# A helical minibinder for an actinomycete sigma-70 factor

A tryptophan marks this binding site, sitting in a helical stretch of the target beside a tyrosine, a phenylalanine and several arginines. The target was a DNA-directed RNA polymerase sigma-70 factor from Actinomycetes, possibly a single domain of it, and the binder was an 83-residue, three-helix protein. Binding was never measured; all structures and outcomes here were computed.

Target sequence: MRADREREYVAYVEASMVRLRRTAYHLSGNWHAAEDLVQETLAKLYQHWNRVRGVESIDGYVRKMLYRTFLAQTRRAWYRRIFLTTEPPDGPAPGARDPDDRLDLTAALARLPAGQRAVVTLRYLERLDVNETARVLGRSPGTVKSQTANALANLRTLLPGYRDEPRRAEAKG

Starting binder: MEELRKKVISLLRELKDDYAKAMKPVYAKRGGGGPEAYAEFLKQIDKNAKRYEKYIQNYTEEELRELLDELTVIALDDKAESQ

The two are predicted to dock like this:
């Protein structure tokens, strides 16, 4: 890569790093995994910089790259968990959580299946609509809608203090 | 529900086969262990997949739908990467 294009890459990374790390943290659930995700994404971006620097929306391209890299990482981890360990998967569950097991948002997101977590992050933290989310993830809008509904149902059981109406979180406002 | 469970198990078996194919070059590299390590890997994933299928027999319909959604996303990524 030529020196001027390399400086351009570095400038983009510096401008984007805080946003990328924050999104990666919400996706990955811990800073070690989030840094690994950012590093892999930035390595891919560097390899393709000559092409990516010319696209209509670099931020859009990098968002797609981050989310798809995340899904590839979780796919690899999922394969190891399912096929290389003896730990049993979750069996039938009562569905409800002990209220004393309250979670912050990131911990609650980490309990979601990766597809649900990616969808919720795009829909509500990045504020993309269903169709935009579908394009980023390479999924149908119907899949995005069902994953959103399932994710919100799960989050209602995982987040502390309320179920929307007469809840402590309302008291702040 | 029996059709949903069959679909989930079929997709799980497809993903196991895809994983086996993806790992073959990893075991073929220097330090990867070679054919004997790959054969043990194949036995391991087959055994664990069958154990997971037994757990799936006890999943509720809602658990099956959630698992199907997750497996479908993984399968789409695998097909996009399979060459």
């Amino acid at each position: 890569m030529r020196a001027d294009r390399e400086r351009e890459y570095v400038a983009y990374v510096e401008a984007s790093m805080v946003r990328l790390r924050r999104t990666a943290y919400h996706l990955s659930g811990n800073w070690h995994a989030a840094e690994d995700l950012v590093q892999e994404t930035l390595a891919k971006l560097y390899q393709h910089w000559n092409r990516v620097r010319g696209v209509e929306s670099i931020d859009g391209y990098v968002r797609k790259m981050l989310y798809r890299t995340f899904l590839a990482q979780t796919r690899r981890a999922w394969y190891r968990r399912i096929f290389l360990t003896t730990e049993p998967p979750d069996g039938p569950a009562p569905g409800a959580r002990d209220p004393d097991d309250r979670l912050d948002l990131t911990a609650a997101l980490a309990r979601l299946p990766a597809g649900q977590r990616a969808v919720v992050t795009l829909r509500y933290l990045e504020r993309l609509d269903v169709n935009e989310t579908a394009r980023v993830l390479g999924r149908s809008p119907g899949t995005v809608k069902s994953q959103t509904a399932n994710a919100l149902a799960n989050l209602r059981t995982l987040l502390p203090g309320y179920r929307d109406e007469p809840r402590r979180a309302e008291a702040k406002g | 529900m029996e059709e949903l469970r069959k679909k989930v198990i079929s997709l799980l078996r497809e993903l196991k086969d895809d994983y086996a194919k993806a790992m073959k070059p990893v075991y073929a590299k220097r330090g990867g262990g070679g054919p004997e390590a790959y054969a043990e890997f194949l036995k391991q994933i087959d055994k664990n997949a069958k154990r997971y299928e037994k757990y799936i027999q006890n999943y509720t319909e809602e658990e099956l739908r959630e698992l199907l959604d997750e497996l479908t996303v993984i399968a789409l990524d695998d097909k996009a990467e399979s060459q």

Every change refers to a binder position. Each variant was built on, and compared with, the current lead, which at first was the starting binder.

## The aromatic patch and the adjoining loop

Predicted affinity for the p.Lys16Val + p.Tyr19Trp + p.Tyr55Phe variant fell sharply. In helix 1, Lys16 had rested on target Phe83, and Tyr19 on target Tyr79, Phe83 and Leu84; Tyr55 in helix 2 had covered target Pro88 and Pro89. The variant could not be placed reliably. A bulkier ring at 19 may have crowded the patch, but no change was tested separately.

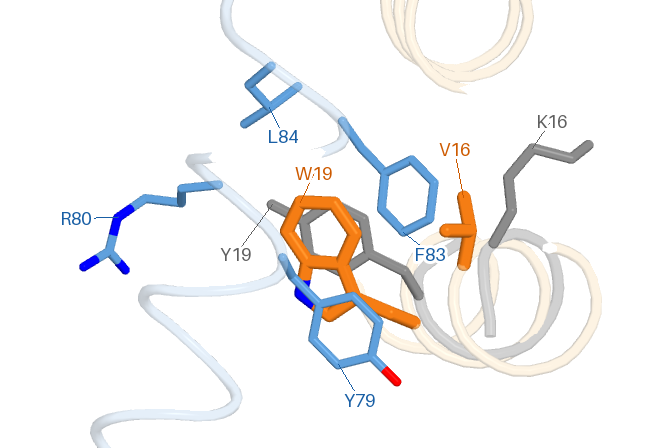
Changes p.Tyr19Trp + p.Lys16Val overlaid on the earlier pose near target Tyr79, Phe83 and Leu84, with old side chains gray, new ones orange and target residues blue. Throughout, dashed lines are the polar contacts of just the one model drawn; only those that persist from model to model count as bonds in the text.

It would seem from the model that p.Leu12Glu + p.Arg51Gln + p.Glu70Leu left affinity much lower. Binder Leu12 had packed against target Trp78 and Phe83, while binder Arg51 and Glu70 had hydrogen-bonded to the target's Thr85 backbone and Trp78, respectively. No dependable pose emerged. A charge among aromatic rings is a plausible cause, as is the loss of those bonds.

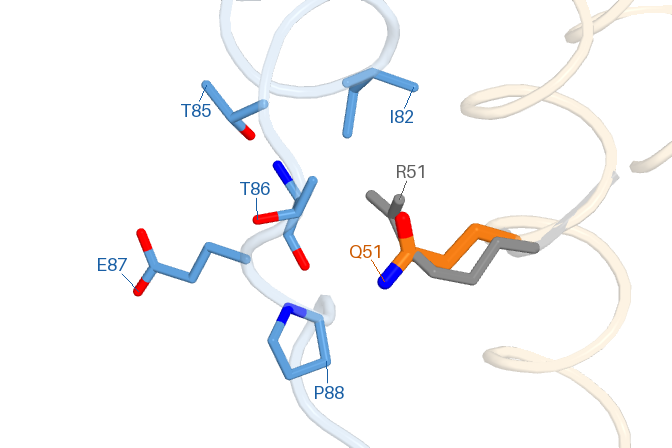
Change p.Arg51Gln overlaid on the earlier pose near target Thr85, Thr86 and Glu87.

## Helix 3 and the target's arginines

The binder with p.Asp77Phe was predicted to underperform the current lead. Asp77 in helix 3 had formed a salt bridge with target Arg139, which phenylalanine cannot do, and the binding mode became uncertain. In this background, the charge pair may have held the end of the helix in place.

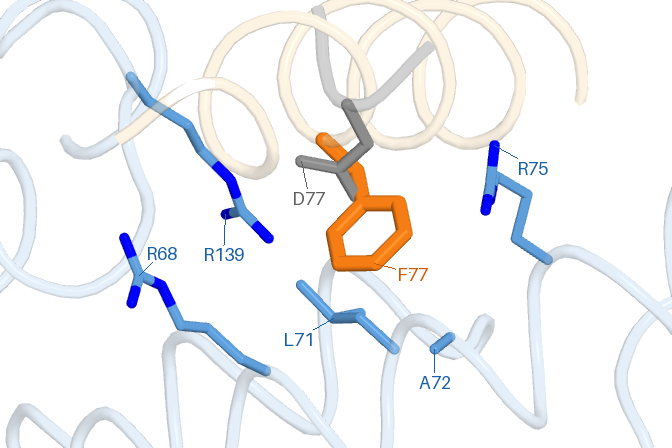
Change p.Asp77Phe with target Leu71, Arg75 and Arg139.

With p.Tyr52Asp + p.Glu66Asn + p.Ile74Tyr, the modelled association seemed to deteriorate. Binder Tyr52 had lain against target Ile82 and Pro89, and binder Ile74 against target Arg75, Trp78 and Tyr79; binder Glu66 had only grazed target Gln116 and Asn154. The variant had no trustworthy pose. Disturbed nonpolar packing at 52 or 74 seemed the likelier cause.

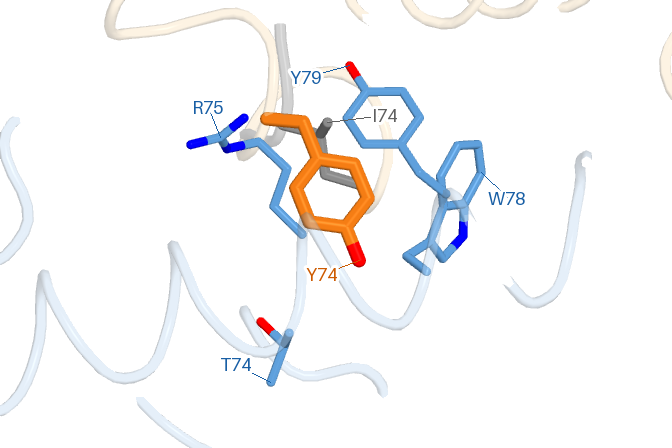
Change p.Ile74Tyr overlaid on the earlier pose near target Arg75, Trp78 and Tyr79.

Computed affinity for the p.Asp77Ile variant went down. Isoleucine also removed the charge that paired with target Arg139, and the pose was again unresolved, suggesting that a nonpolar side chain alone could not replace that salt bridge.

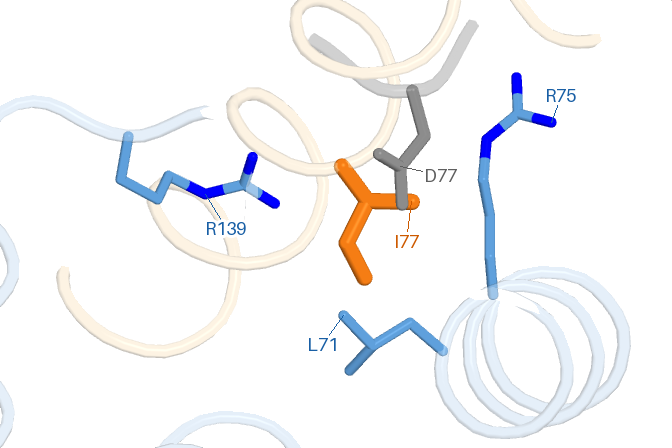
Change p.Asp77Ile with target Leu71, Arg75 and Arg139.

It would seem that p.Glu63Trp lowered predicted affinity. Glu63 in helix 3 had merely brushed target Ala93, yet the variant found no convincing placement. So marginal a contact did not explain the result.

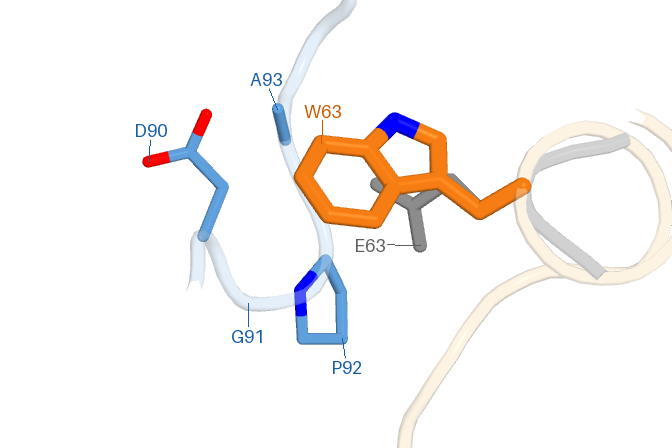
Change p.Glu63Trp overlaid on the earlier pose near target Pro92 and Ala93.

The binder with p.Lys16Met + p.Ile74Glu + p.Leu76Tyr was expected to bind less well than the current lead. The original side chains had packed on the target: Lys16 on Phe83, Ile74 on Arg75, Trp78 and Tyr79, and Leu76 on Arg139. The new pose was indeterminate. Glutamate may have been costly to bury beside the rings, though its effect was not isolated. None of these variants had displaced the starting binder.

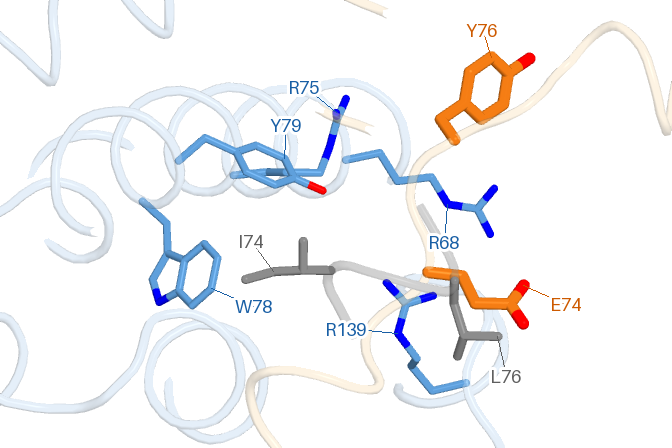
Changes p.Leu76Tyr + p.Ile74Glu overlaid on the earlier pose near target Arg75, Trp78, Tyr79 and Arg139.

## Target Trp78 and the helix around Gly115

With p.Leu15Ala, the predicted association seemed to improve, and this variant became the current lead. Leu15 in helix 1 had touched target Trp78 and Tyr79; alanine touched Trp78 and Phe83 instead, while binder Leu12 lost contact with Trp78. The smaller side chain may have let the helix settle differently, but the contacts offered no clear reason for the gain.

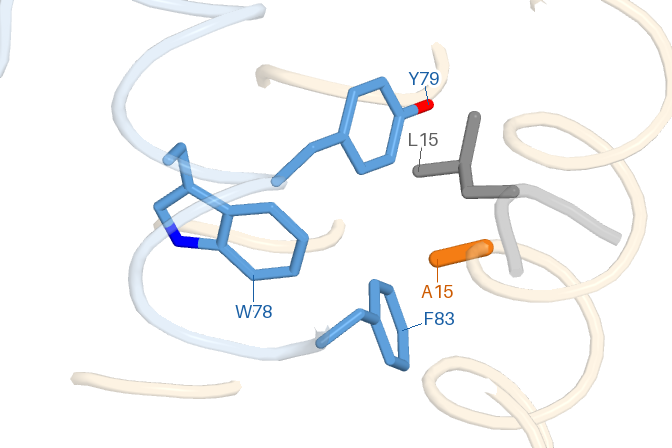
Change p.Leu15Ala with target Trp78, Tyr79 and Phe83.

Predicted affinity for the p.Leu71Val + p.Val73Asp + p.Asp77Phe variant went up, and it took over as the current lead. The pose shifted, with binder Val71 keeping the contact to target Trp78. Binder Val73 had simply packed on target Gly115, whereas Asp73 lay against Pro113 and Gly115 and hydrogen-bonded to Gln147 and the backbone of Ala114, Gly115 and Gln116. Carboxylates suit the first turn of a helix, where backbone NH groups lack partners.

Binder Phe77 gave up the salt bridge but packed on target Leu71, Gly115, Leu137, Arg139 and Gln147, its backbone hydrogen-bonding to Arg139. Elsewhere in the binder, Asp69 bonded to target Asn154, Leu76 reached target Gln147, and Leu12 moved from target Phe83 to Trp78. Since Phe77 alone had fared worse in the starting binder, Asp73 may have supplied a replacement anchor, although no variant isolated it.

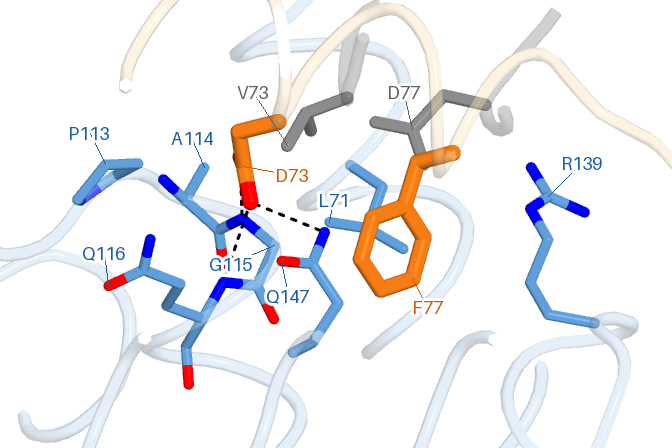
Changes p.Asp77Phe + p.Val73Asp with target Leu71, Ala114, Gly115, Gln116, Arg139 and Gln147.

It would seem that p.Ala15Val + p.Val71Asn + p.Phe77Gln left modelled affinity far lower. Binder Ala15 and Val71 had both touched target Trp78, and binder Phe77 had occupied the surface around target Leu71 and Leu137. No reliable complex was obtained. Polar amides probably suited these nonpolar contacts poorly, and the branched valine may have contributed.

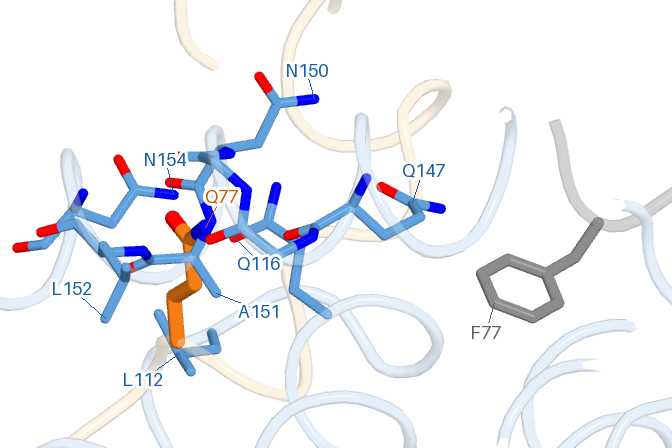
Change p.Phe77Gln overlaid on the earlier pose near target Gln116, Gln147 and Asn150.

The binder with p.Ala15Leu + p.Leu67Phe + p.Phe77Ile was predicted to outbind the current lead, and replaced it. The restored Leu15 returned from target Trp78 and Phe83 to Trp78 and Tyr79. In helix 3, Phe67 reached target Ile82, where leucine had made no lasting contact. Binder Ile77 packed on target Leu71, Arg75 and Gly115, giving up phenylalanine's contacts with Leu137, Arg139 and Gln147. Binder Leu12 switched back from target Trp78 to Phe83, and binder Ile74 lost target Arg75 and Tyr79. Added nonpolar packing at 15 and 67 may have outweighed those losses.

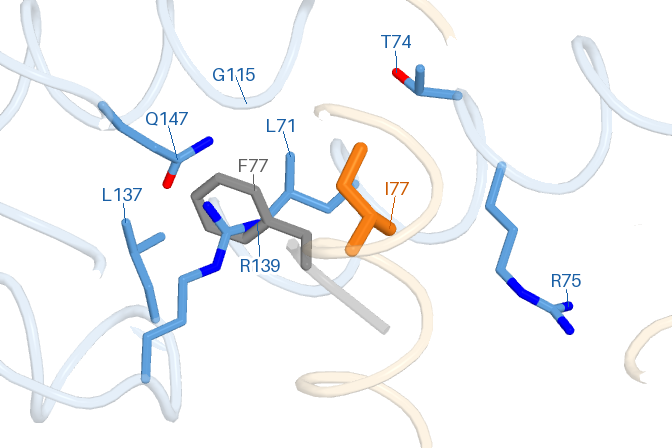
Change p.Phe77Ile with target Leu71, Arg75, Gly115 and Arg139.

With p.Leu15Ala in this new background, the computed association seemed to weaken. Alanine again exchanged target Tyr79 for Phe83 while keeping Trp78, and binder Ile74 regained Tyr79. The same change had helped earlier, so the preferred size at 15 apparently depended on the rest of the interface. Leu15 stayed.

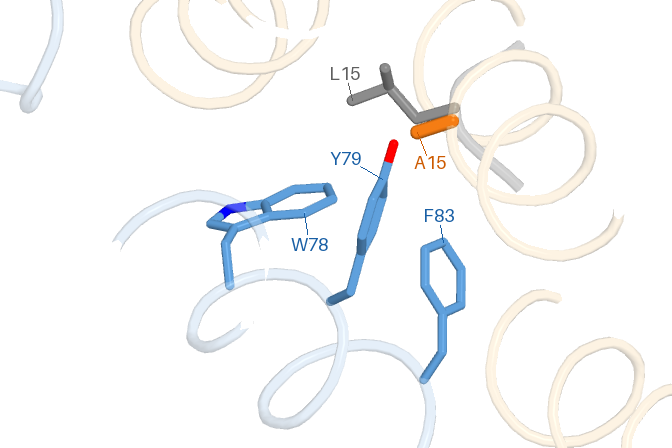
Change p.Leu15Ala with target Trp78, Tyr79 and Phe83.

Predicted affinity for the p.Leu15Val + p.Glu70Val + p.Ile74Leu variant dropped steeply. Binder Val15 touched only target Phe83, leaving Trp78 and Tyr79. Binder Val70 still packed on target Trp78 but lacked glutamate's hydrogen bond to it and its salt bridge to target Arg81. Binder Leu74 kept target Trp78 and added Arg75, and binder Leu12 gained target Ile82. However, binder Tyr19 and Phe41 both lost target Leu84, and binder Asp73 lost its bond to the target's Gln116 backbone, suggesting a widespread loosening.

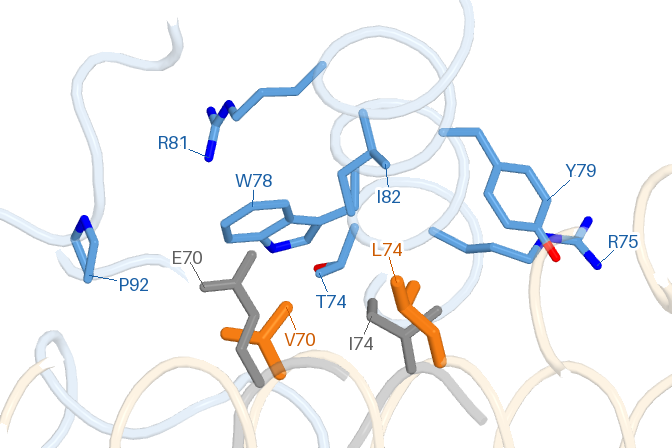
Changes p.Ile74Leu + p.Glu70Val with target Arg75, Trp78, Tyr79 and Arg81.

## Target Ile82, Phe83 and the proline-rich loop

It would seem that p.Tyr52Ala reduced predicted affinity. Tyr52 in helix 2 had spanned target Ile82 and Pro89, whereas alanine made no consistent contact. Aromatic rings stack well on proline, and binder Ile74 picking up target Tyr79 apparently did not compensate.

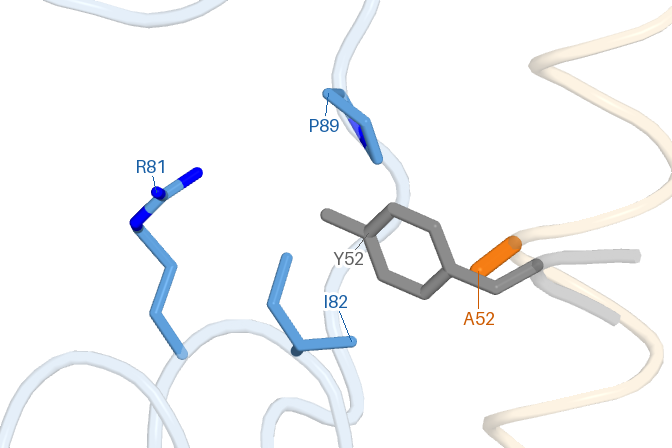
Change p.Tyr52Ala with target Arg81, Ile82 and Pro89.

The binder with p.Leu12Ala was predicted to fall far short of the current lead. Leu12 in helix 1 had packed on target Phe83, and without it the pose could not be established. Together with the earlier glutamate variant, this suggested a need for nonpolar bulk here.

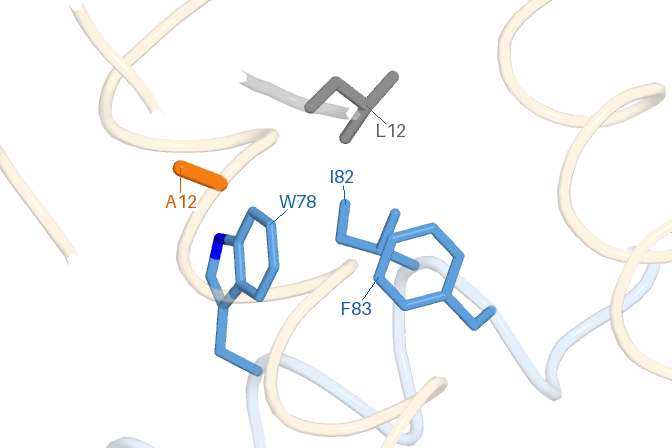
Change p.Leu12Ala overlaid on the earlier pose near target Trp78, Ile82 and Phe83.

With p.Glu66Arg, the modelled association seemed to hold, and the current lead was kept. Both side chains at this helix 3 position rested on target Pro92, and binder Ile74 gained target Tyr79. The contact at 66 probably used the side chain's carbon stem, so its charge mattered little.

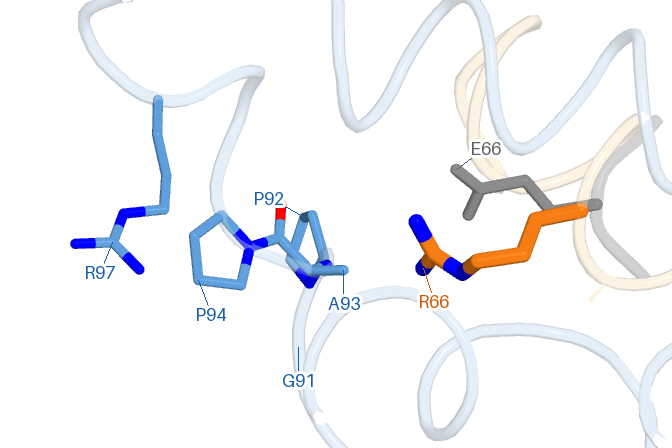
Change p.Glu66Arg with target Pro92, Ala93 and Arg97.

## What the target wants

The best design carried p.Leu67Phe + p.Leu71Val + p.Val73Asp + p.Asp77Ile. It was predicted to bind far better than the starting binder, with a confidently modelled interface.

Final binder: MEELRKKVISLLRELKDDYAKAMKPVYAKRGGGGPEAYAEFLKQIDKNAKRYEKYIQNYTEEELREFLDEVTDIALIDKAESQ

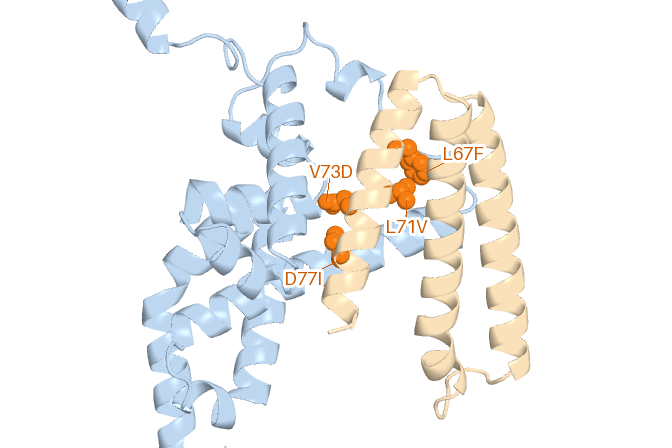
The whole final complex, with the target pale blue, the binder pale orange and side chains that differ from the start as orange spheres.

The predictions favored nonpolar cover over the target's Trp78, Tyr79, Ile82, Phe83 and Leu84. Single changes supported binder Leu12, Tyr52 and, in the final background, Leu15. Binder Tyr19, Phe67, Val71 and Ile74 completed that cover, though they were only changed in combination.

The favored polar contacts were binder Asp73 against the target backbone from Ala114 to Gln116, and binder Glu70 with target Trp78 and Arg81. Binder Asp78, never changed, paired with target Arg75. Position 77 accepted phenylalanine or isoleucine in designs that also carried Val71 and Asp73, and position 66 tolerated either charge.

The predictions argued against shrinking binder residues 12 or 52, placing tryptophan at 63, or removing Asp77 without another anchor. More tentatively, they disfavored valine at 15, nonpolar residues at 70, and charged or polar side chains at 12, 52, 71 and 74.